Mutations in a nanobody designed against a helix-turn-helix protein

The target is a helix-turn-helix protein from Alphaproteobacteria: MLDVTAESHNQSETLDLNALSASSFLTRVQLAPVIGFSLQTLKRWAGEGKGPRITYLENRPRYQVSDVLDWIEEGRK

The starting nanobody (VHH), numbered sequentially along its chain, is: QLQLVESGGGLVQAGGSMRLSCAASRNVNFLEVGWHRQAPGKQRELVAKILLVRITYADSVKGRFTISRDNTKNTVYLQMNSLKVEDTAVYYCAALPVIEREYYWGQGTQVTVSS

In silico complex, binder last:
């Protein structure tokens, strides 16, 4: 039984702002401080159909930067 | 709360260049940060803004001005090239945290472009 979590404890949860583009994907942990909400809030919004649009990659929630930006700008109208 | 300190203004000849700096008391990567300007007798207008990877310029400055950010210094810059007399104004740094609706403003820095 190989443990593949070793790759996930790498710096995949650390946001590298110099490498971001509009097409980049963020985890909930990475996104939370960007929008000023808790991880639990993002989880609740996902279940309620609220918050930034979610893309599921291998059944894991990801937030594309362009979708996050669209969500922020729509909320300011 | 959030404090903004502008620097870099002054007098410059038309055709010249100048760089403005805006140092923030919090991480600028999680803020919309921008530059606005107000010429005498005119309303304050957006010049440029940056939110994460998205940058917006006023049409009047496109191709001449460049906004950028240094994440290690919590500082946003406005590089102004090919300056014109009509760029003369007080330039204000403005920041808007992602979930808020009202800007925080710096005190402003005068830019004067002489012919």
């Amino acid at each position: 039984m190989l443990d593949v979590t070793a790759e996930s404890h790498n710096q995949s949860e650390t946001l590298d702002l110099n490498a971001l583009s509009a097409s980049s994907f963020l985890t909930r942990v990475q996104l939370a401080p960007v929008i000023g909400f808790s991880l639990q809030t993002l989880k609740r919004w996902a279940g309620e159909g609220k918050g930034p649009r979610i893309t599921y990659l291998e059944n894991r929630p990801r937030y594309q930067v362009s979708d996050v930006l669209d969500w922020i700008e729509e909320g300011r109208k | 709360q959030l404090q903004l300190v502008e620097s870099g203004g002054g007098l410059v000849q038309a055709g010249g260049s100048m760089r403005l700096s805006c140092a923030a008391s919090r991480n600028v990567n999680f803020l919309e940060v921008g530059w606005h300007r107000q010429a005498p007798g005119k309303q304050r207008e957006l010049v440029a803004k940056i939110l994460l990877v998205r940058i917006t310029y006023a049409d009047s400055v496109k191709g001449r001005f460049t906004i950028s950010r240094d994440n290690t210094k919590n500082t946003v810059y406005l590089q102004m090239n090919s300056l014109k007399v009509e760029d003369t104004a007080v330039y204000y740094c403005a920041a808007l945290p992602v979930i808020e609706r009202e800007y925080y403003w710096g005190q402003g820095t005068q830019v004067t472009v002489s012919s």

All structures and binding effects described here are computed predictions, not experimental measurements.

The predicted outcome of R54I is a large loss of binding relative to the starting design. Binder R54, in CDR2, lies against target L69 and forms salt bridges with D70 and E73 on the same helix. Isoleucine is shorter and uncharged, so it cannot pair with these acidic residues, and the variant has no reliably modelled binding position. Losing the charge pairing is the likely cause. The starting design remains the current lead.

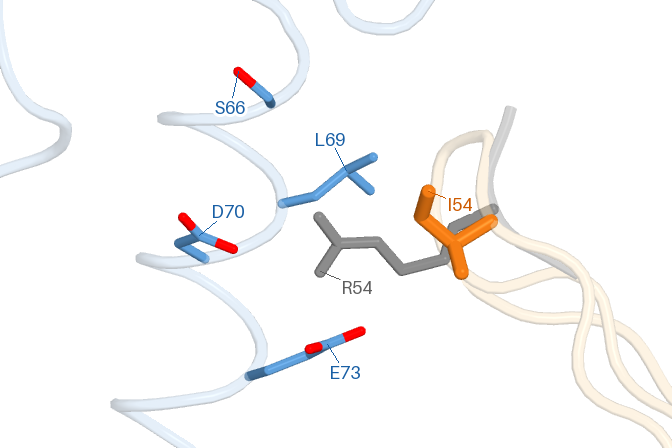
R54I is overlaid on the earlier design's pose, with the old side chain in gray, the new one in orange and target S66, L69, D70 and E73 in blue. Throughout, dashed lines are the polar contacts of just the one model drawn; the discussion ignores those that don't recur across predictions.

Once E32D is made in CDR1, the interaction with the target is predicted to strengthen. Binder E32 forms a salt bridge with target R76, and aspartate keeps that bridge while also resting against the arginine. The acid is shorter by one methylene group, which may allow a snugger fit in this setting. E32D is carried forward.

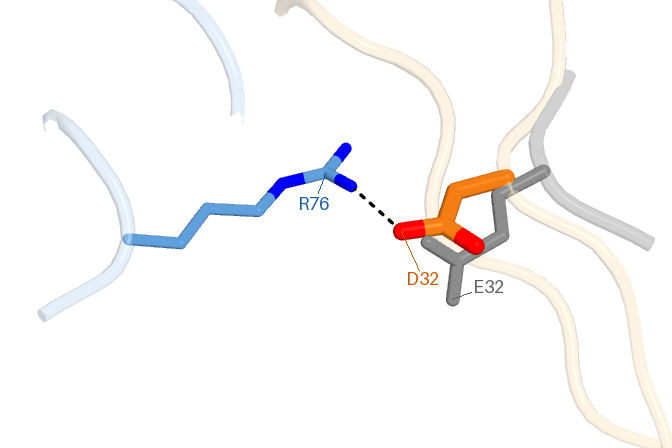
E32D is shown beside target R76.

For L51V, in CDR2, the predicted binding outlook is negative. In the current lead, binder L51 reaches target L69, I72 and E73, whereas valine reaches only L69. Contacts appear elsewhere, between binder L52 and target V68, binder V53 and target V65, and binder R69 and target L17, but they apparently do not make up for the smaller side chain's poorer coverage of the helix. Leucine is retained.

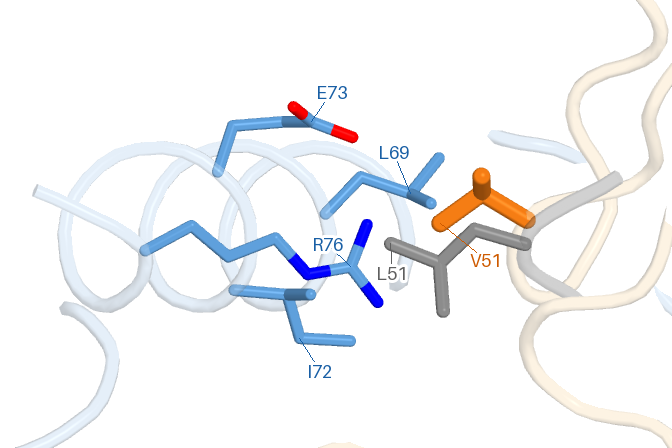
L51V is shown with target L69, I72, E73 and R76.

The expected effect of L51W on affinity is strongly detrimental. Tryptophan places a large, rigid ring system where leucine fits against target L69, I72 and E73. No dependable complex emerges, so the new contacts are unknown, but a reasonable inference is that the space beside this helix cannot hold so much bulk. The mutation is dropped.

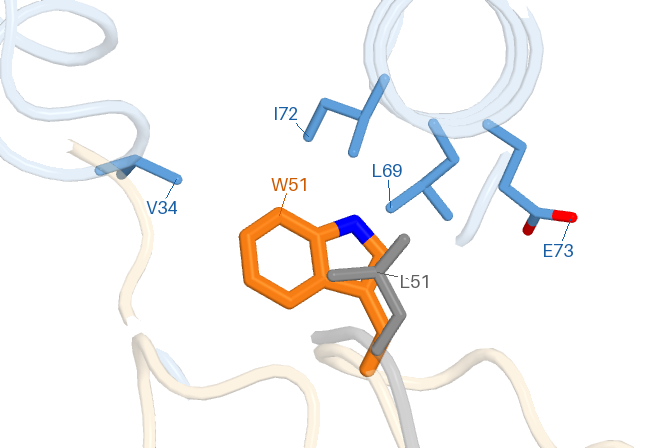
L51W is superimposed on the earlier design's pose, near target V34, L69, I72 and E73.

In short, F30Y is predicted to bind better. Binder F30, in CDR1, touches target L17 and V34 in the current lead. Tyrosine keeps these contacts and extends to target L15 and P33, while binder framework residue N71 comes against target L17. The ring still suits this nonpolar patch, and the gain probably reflects broader packing, since no hydrogen bond is seen for the added hydroxyl. F30Y joins E32D in the current lead.

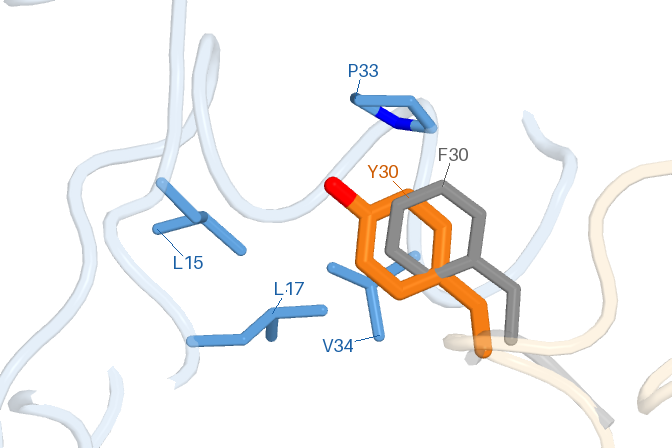
F30Y is shown among target L15, L17, P33 and V34.

The outcome of L51I + I99G + Y103P is a large predicted loss of binding. Isoleucine at binder position 51 preserves the contacts with target L69 and I72, but glycine at 99, in CDR3, gives up those with target G36 and F37. Binder position 103 has no stable target contact before or after, although proline could alter the shape of CDR3. Binder Y30 also loses target L15 and P33, and binder L52 loses target L20. The mutations cannot be judged separately, and none is kept.

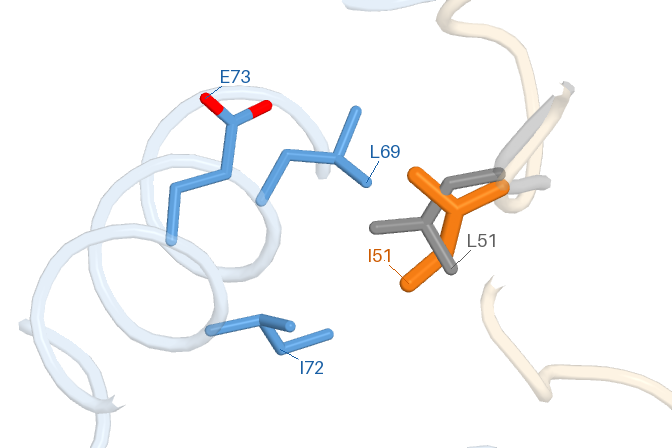
The L51I mutation of this variant is shown with target L69, I72 and E73.

Once L31D + D32E + I99S is introduced, the modelled interaction is strengthened. Binder position 31, in CDR1, makes no lasting target contact as either leucine or aspartate. The restored E32 both rests against target R76 and forms the salt bridge, as D32 does, and serine at 99 meets target G36 and F37, as isoleucine does. Binder L52 loses its contact with target L20. These contacts do not explain the gain, and no single mutation can be credited. The variant becomes the current lead, reversing the earlier E32D.

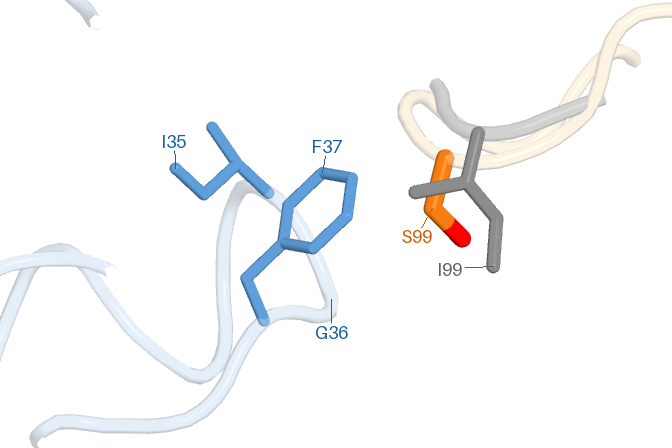
The I99S mutation of this variant is shown with target I35, G36 and F37.

For Y30R + L51P + V98L, the computed binding outlook is strongly negative. The nanobody docks differently. Binder R30 pairs with target E74, away from the nonpolar patch that tyrosine covers. Binder P51 leaves target L69 and I72 and only grazes R53 and D70, while binder residue 98, in CDR3, moves from target I35 and I72 to G49, K50 and R53. Changing several hydrophobic anchors together probably destabilizes the original arrangement. The current lead stands.

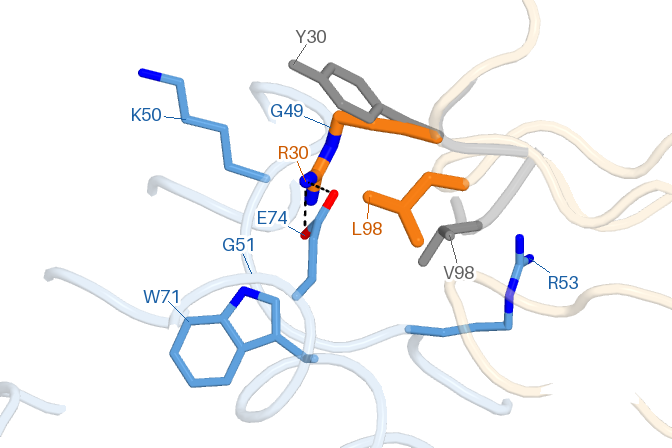
Y30R and V98L are shown with the old binder laid onto the new pose, near target G49, K50, R53 and E74.

The predicted effect of E32D + L52F + L96E on affinity is severely detrimental. Phenylalanine at 52, in CDR2, adds target L17, L20 and V65 to leucine's contacts with V34 and L69, although binder V53 loses target S21 and A22. Binder positions 32 and 96 both let go of target R76, removing their packing, the salt bridge from E32 and the backbone hydrogen bond from CDR3 residue L96. That release plausibly outweighs the added contacts, but the responsible mutation is not isolated. None is adopted.

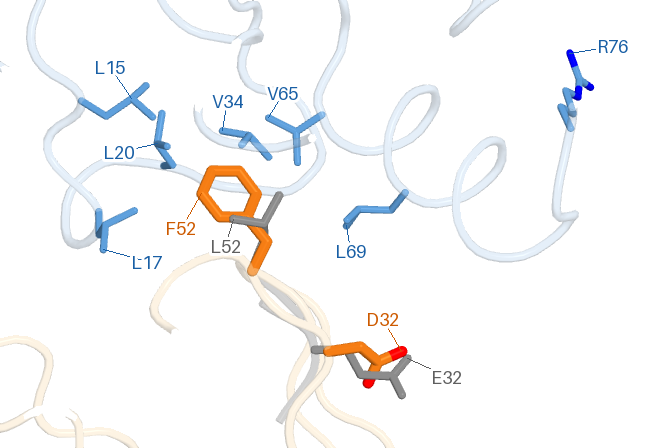
L52F and E32D are shown with target L17, L20, V34, V65, L69 and R76.

In brief, Y30F + L51F + S99G is expected to bind far worse. The replaced residues contact the target's patch around L17 and V34, its helix at L69 and I72, and its loop at G36 and F37, respectively. The variant cannot be placed on the target with confidence. Crowding at 51, a more flexible CDR3 and reversal of the favorable F30Y could each contribute. The current lead is unchanged.

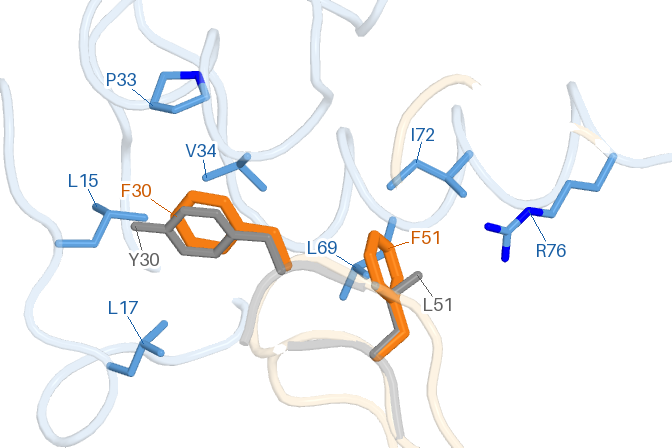
Y30F and L51F are overlaid on the earlier design's pose, with target L15, L17, P33, V34, L69 and I72.

The computed outcome of L51E is a large loss of binding. Leucine's contacts with target L69 and I72 are hydrophobic, and no convincing bound arrangement is found with glutamate in its place. Burying a carboxylate against these residues would be costly, and nearby target E73 might add repulsion. L51 stays.

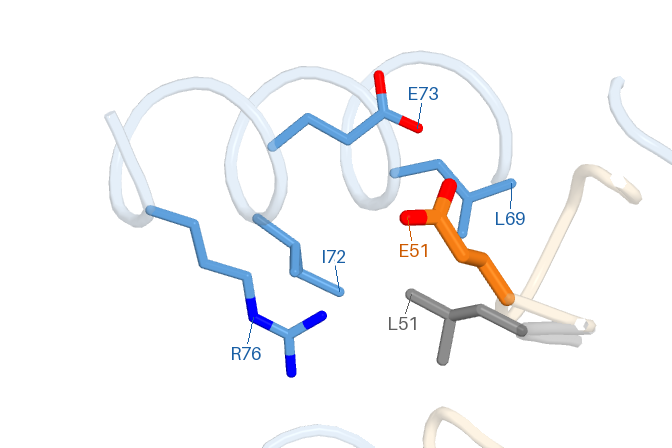
L51E is laid onto the earlier design's pose, beside target L69, I72, E73 and R76.

Once Y30P is made, the predicted interaction is badly undermined. Proline still touches target L17 and V34 but does not reach L15 or P33, and binder N71 loses target L17. The small ring covers less of the nonpolar patch, and its restricted backbone may also distort CDR1. Tyrosine is retained.

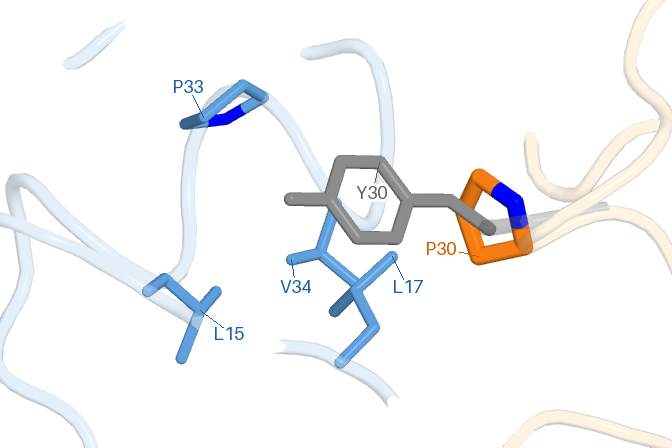
Y30P is shown with target L15, L17, P33 and V34.

For S99V, the modelled binding outlook is neutral. Serine touches target G36 and F37, while valine touches only F37. Trading a small polar side chain for a small nonpolar one appears to matter little while the residue still meets this target loop. The current lead keeps S99.

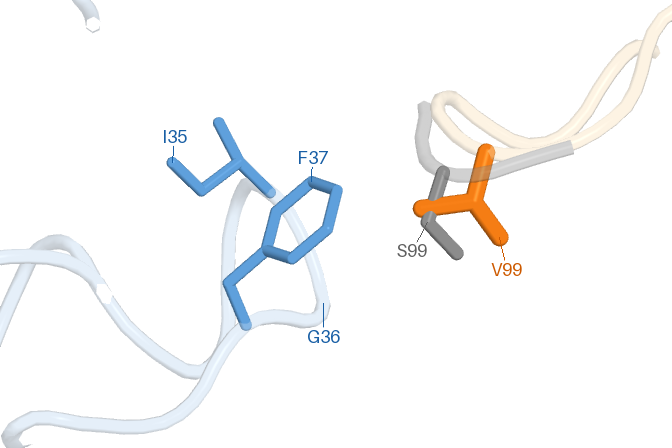
S99V is shown next to target I35, G36 and F37.

From E102D, no real effect on affinity is expected. This CDR3 position has no persistent contact with the target as either glutamate or aspartate. The mutation preserves the charge and shortens a side chain outside the interface, which probably explains the result. E102 is kept.

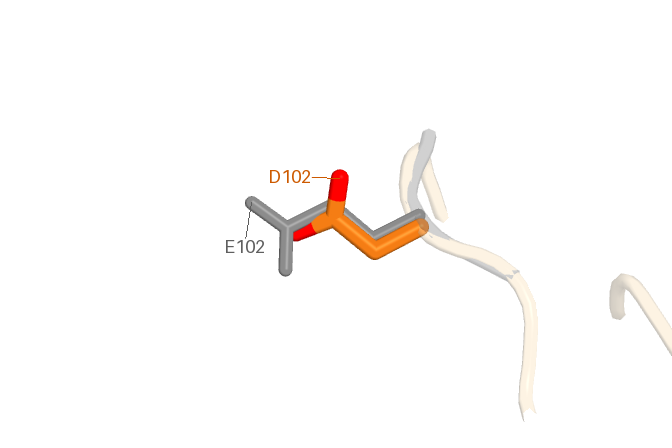
E102D is shown with no target residue close enough to be drawn.

Put briefly, V98L is predicted to bind worse. Leucine contacts the same target residues as valine, I35 and I72, but neighboring binder S99 loses its contact with target F37. The longer side chain may fit this hydrophobic site only by nudging CDR3 out of place. Valine is retained.

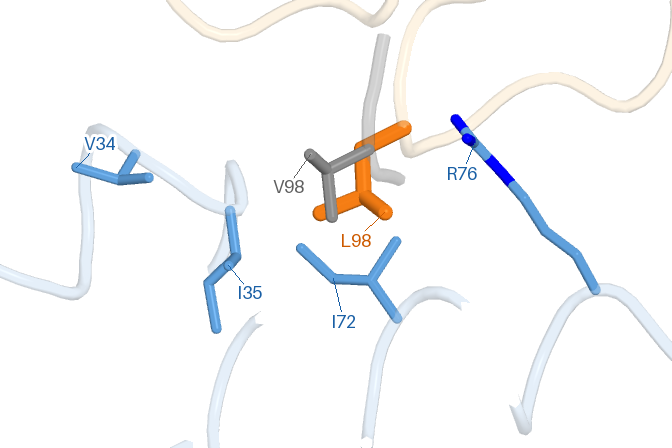
V98L is shown among target V34, I35, I72 and R76.

The outcome of L96R + V98L + S99G is a large loss in predicted binding. Binder R96 keeps the packing and backbone hydrogen bond with target R76, but brings a positive charge close to that arginine. Binder L98 still meets target I35 and I72, whereas G99 loses target G36 and F37. A new salt bridge between binder K49 and target E73 does not rescue the variant. V98L is unfavorable alone, and charge repulsion and the lost loop contact may add to its cost. The mutations are discarded.

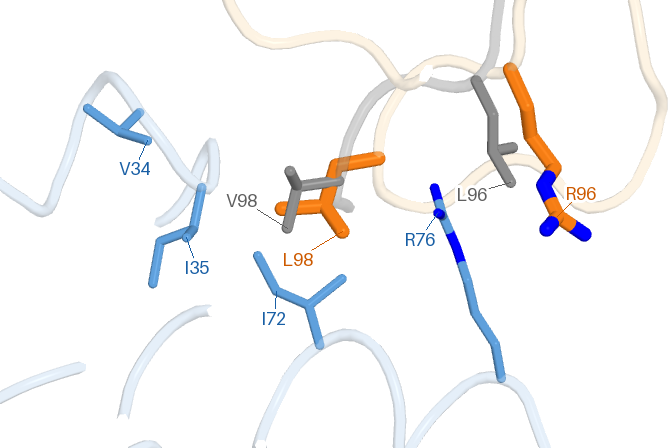
V98L and L96R are shown with target V34, I35, I72 and R76.

Once L51Y is made, the interaction is expected to be greatly weakened. Tyrosine replaces the leucine lying against target L69 and I72, and the variant settles into no trustworthy binding position. As with tryptophan, the aromatic ring is probably too large or the wrong shape for this site. The current lead is retained.

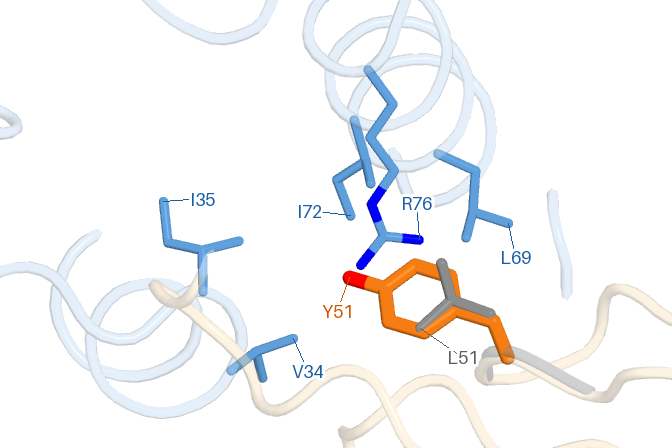
L51Y is superimposed on the earlier design's pose, with target V34, I35, L69, I72 and R76.

The best design overall carries F30Y + L31D + I99S relative to the start, with position 32 back at glutamate. It is predicted to bind far better than the starting nanobody, and its interface is modelled with confidence. Its sequence is: QLQLVESGGGLVQAGGSMRLSCAASRNVNYDEVGWHRQAPGKQRELVAKILLVRITYADSVKGRFTISRDNTKNTVYLQMNSLKVEDTAVYYCAALPVSEREYYWGQGTQVTVSS

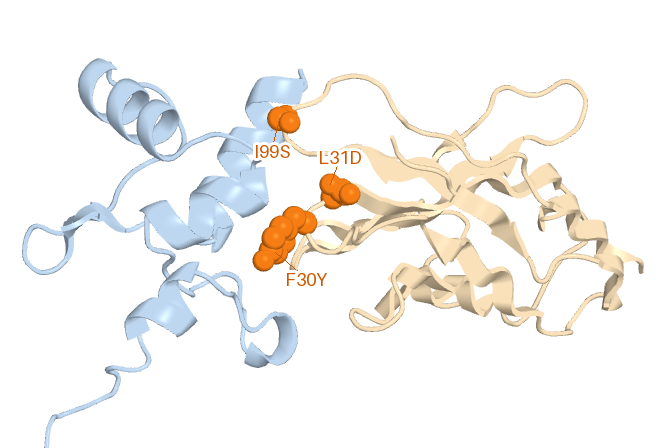
The whole final complex is shown with the target in pale blue, the binder in pale orange and the side chains that differ from the start as orange spheres.

The predictions favor a binder that combines closely sized hydrophobic side chains with complementary charges. Binder position 51 does best as leucine against target L69 and I72, position 98 as valine against target I35 and I72, and position 30 as tyrosine across target L15, L17, P33 and V34. Binder L52 and V53 extend this packing, though neither is tested alone. Arginine is favored at 54, opposite target D70 and E73. Target R76 is held by binder L96 and an acid at 32, where aspartate wins the only direct comparison but glutamate serves in the best design. At binder position 99, serine and valine do about equally well beside target F37.

The predictions argue against a smaller, aromatic or acidic residue at binder position 51, proline at 30, leucine at 98 and loss of the arginine at 54. Glycine at 99 and a charged residue at 96 also appear unfavorable, although both occur only alongside other mutations.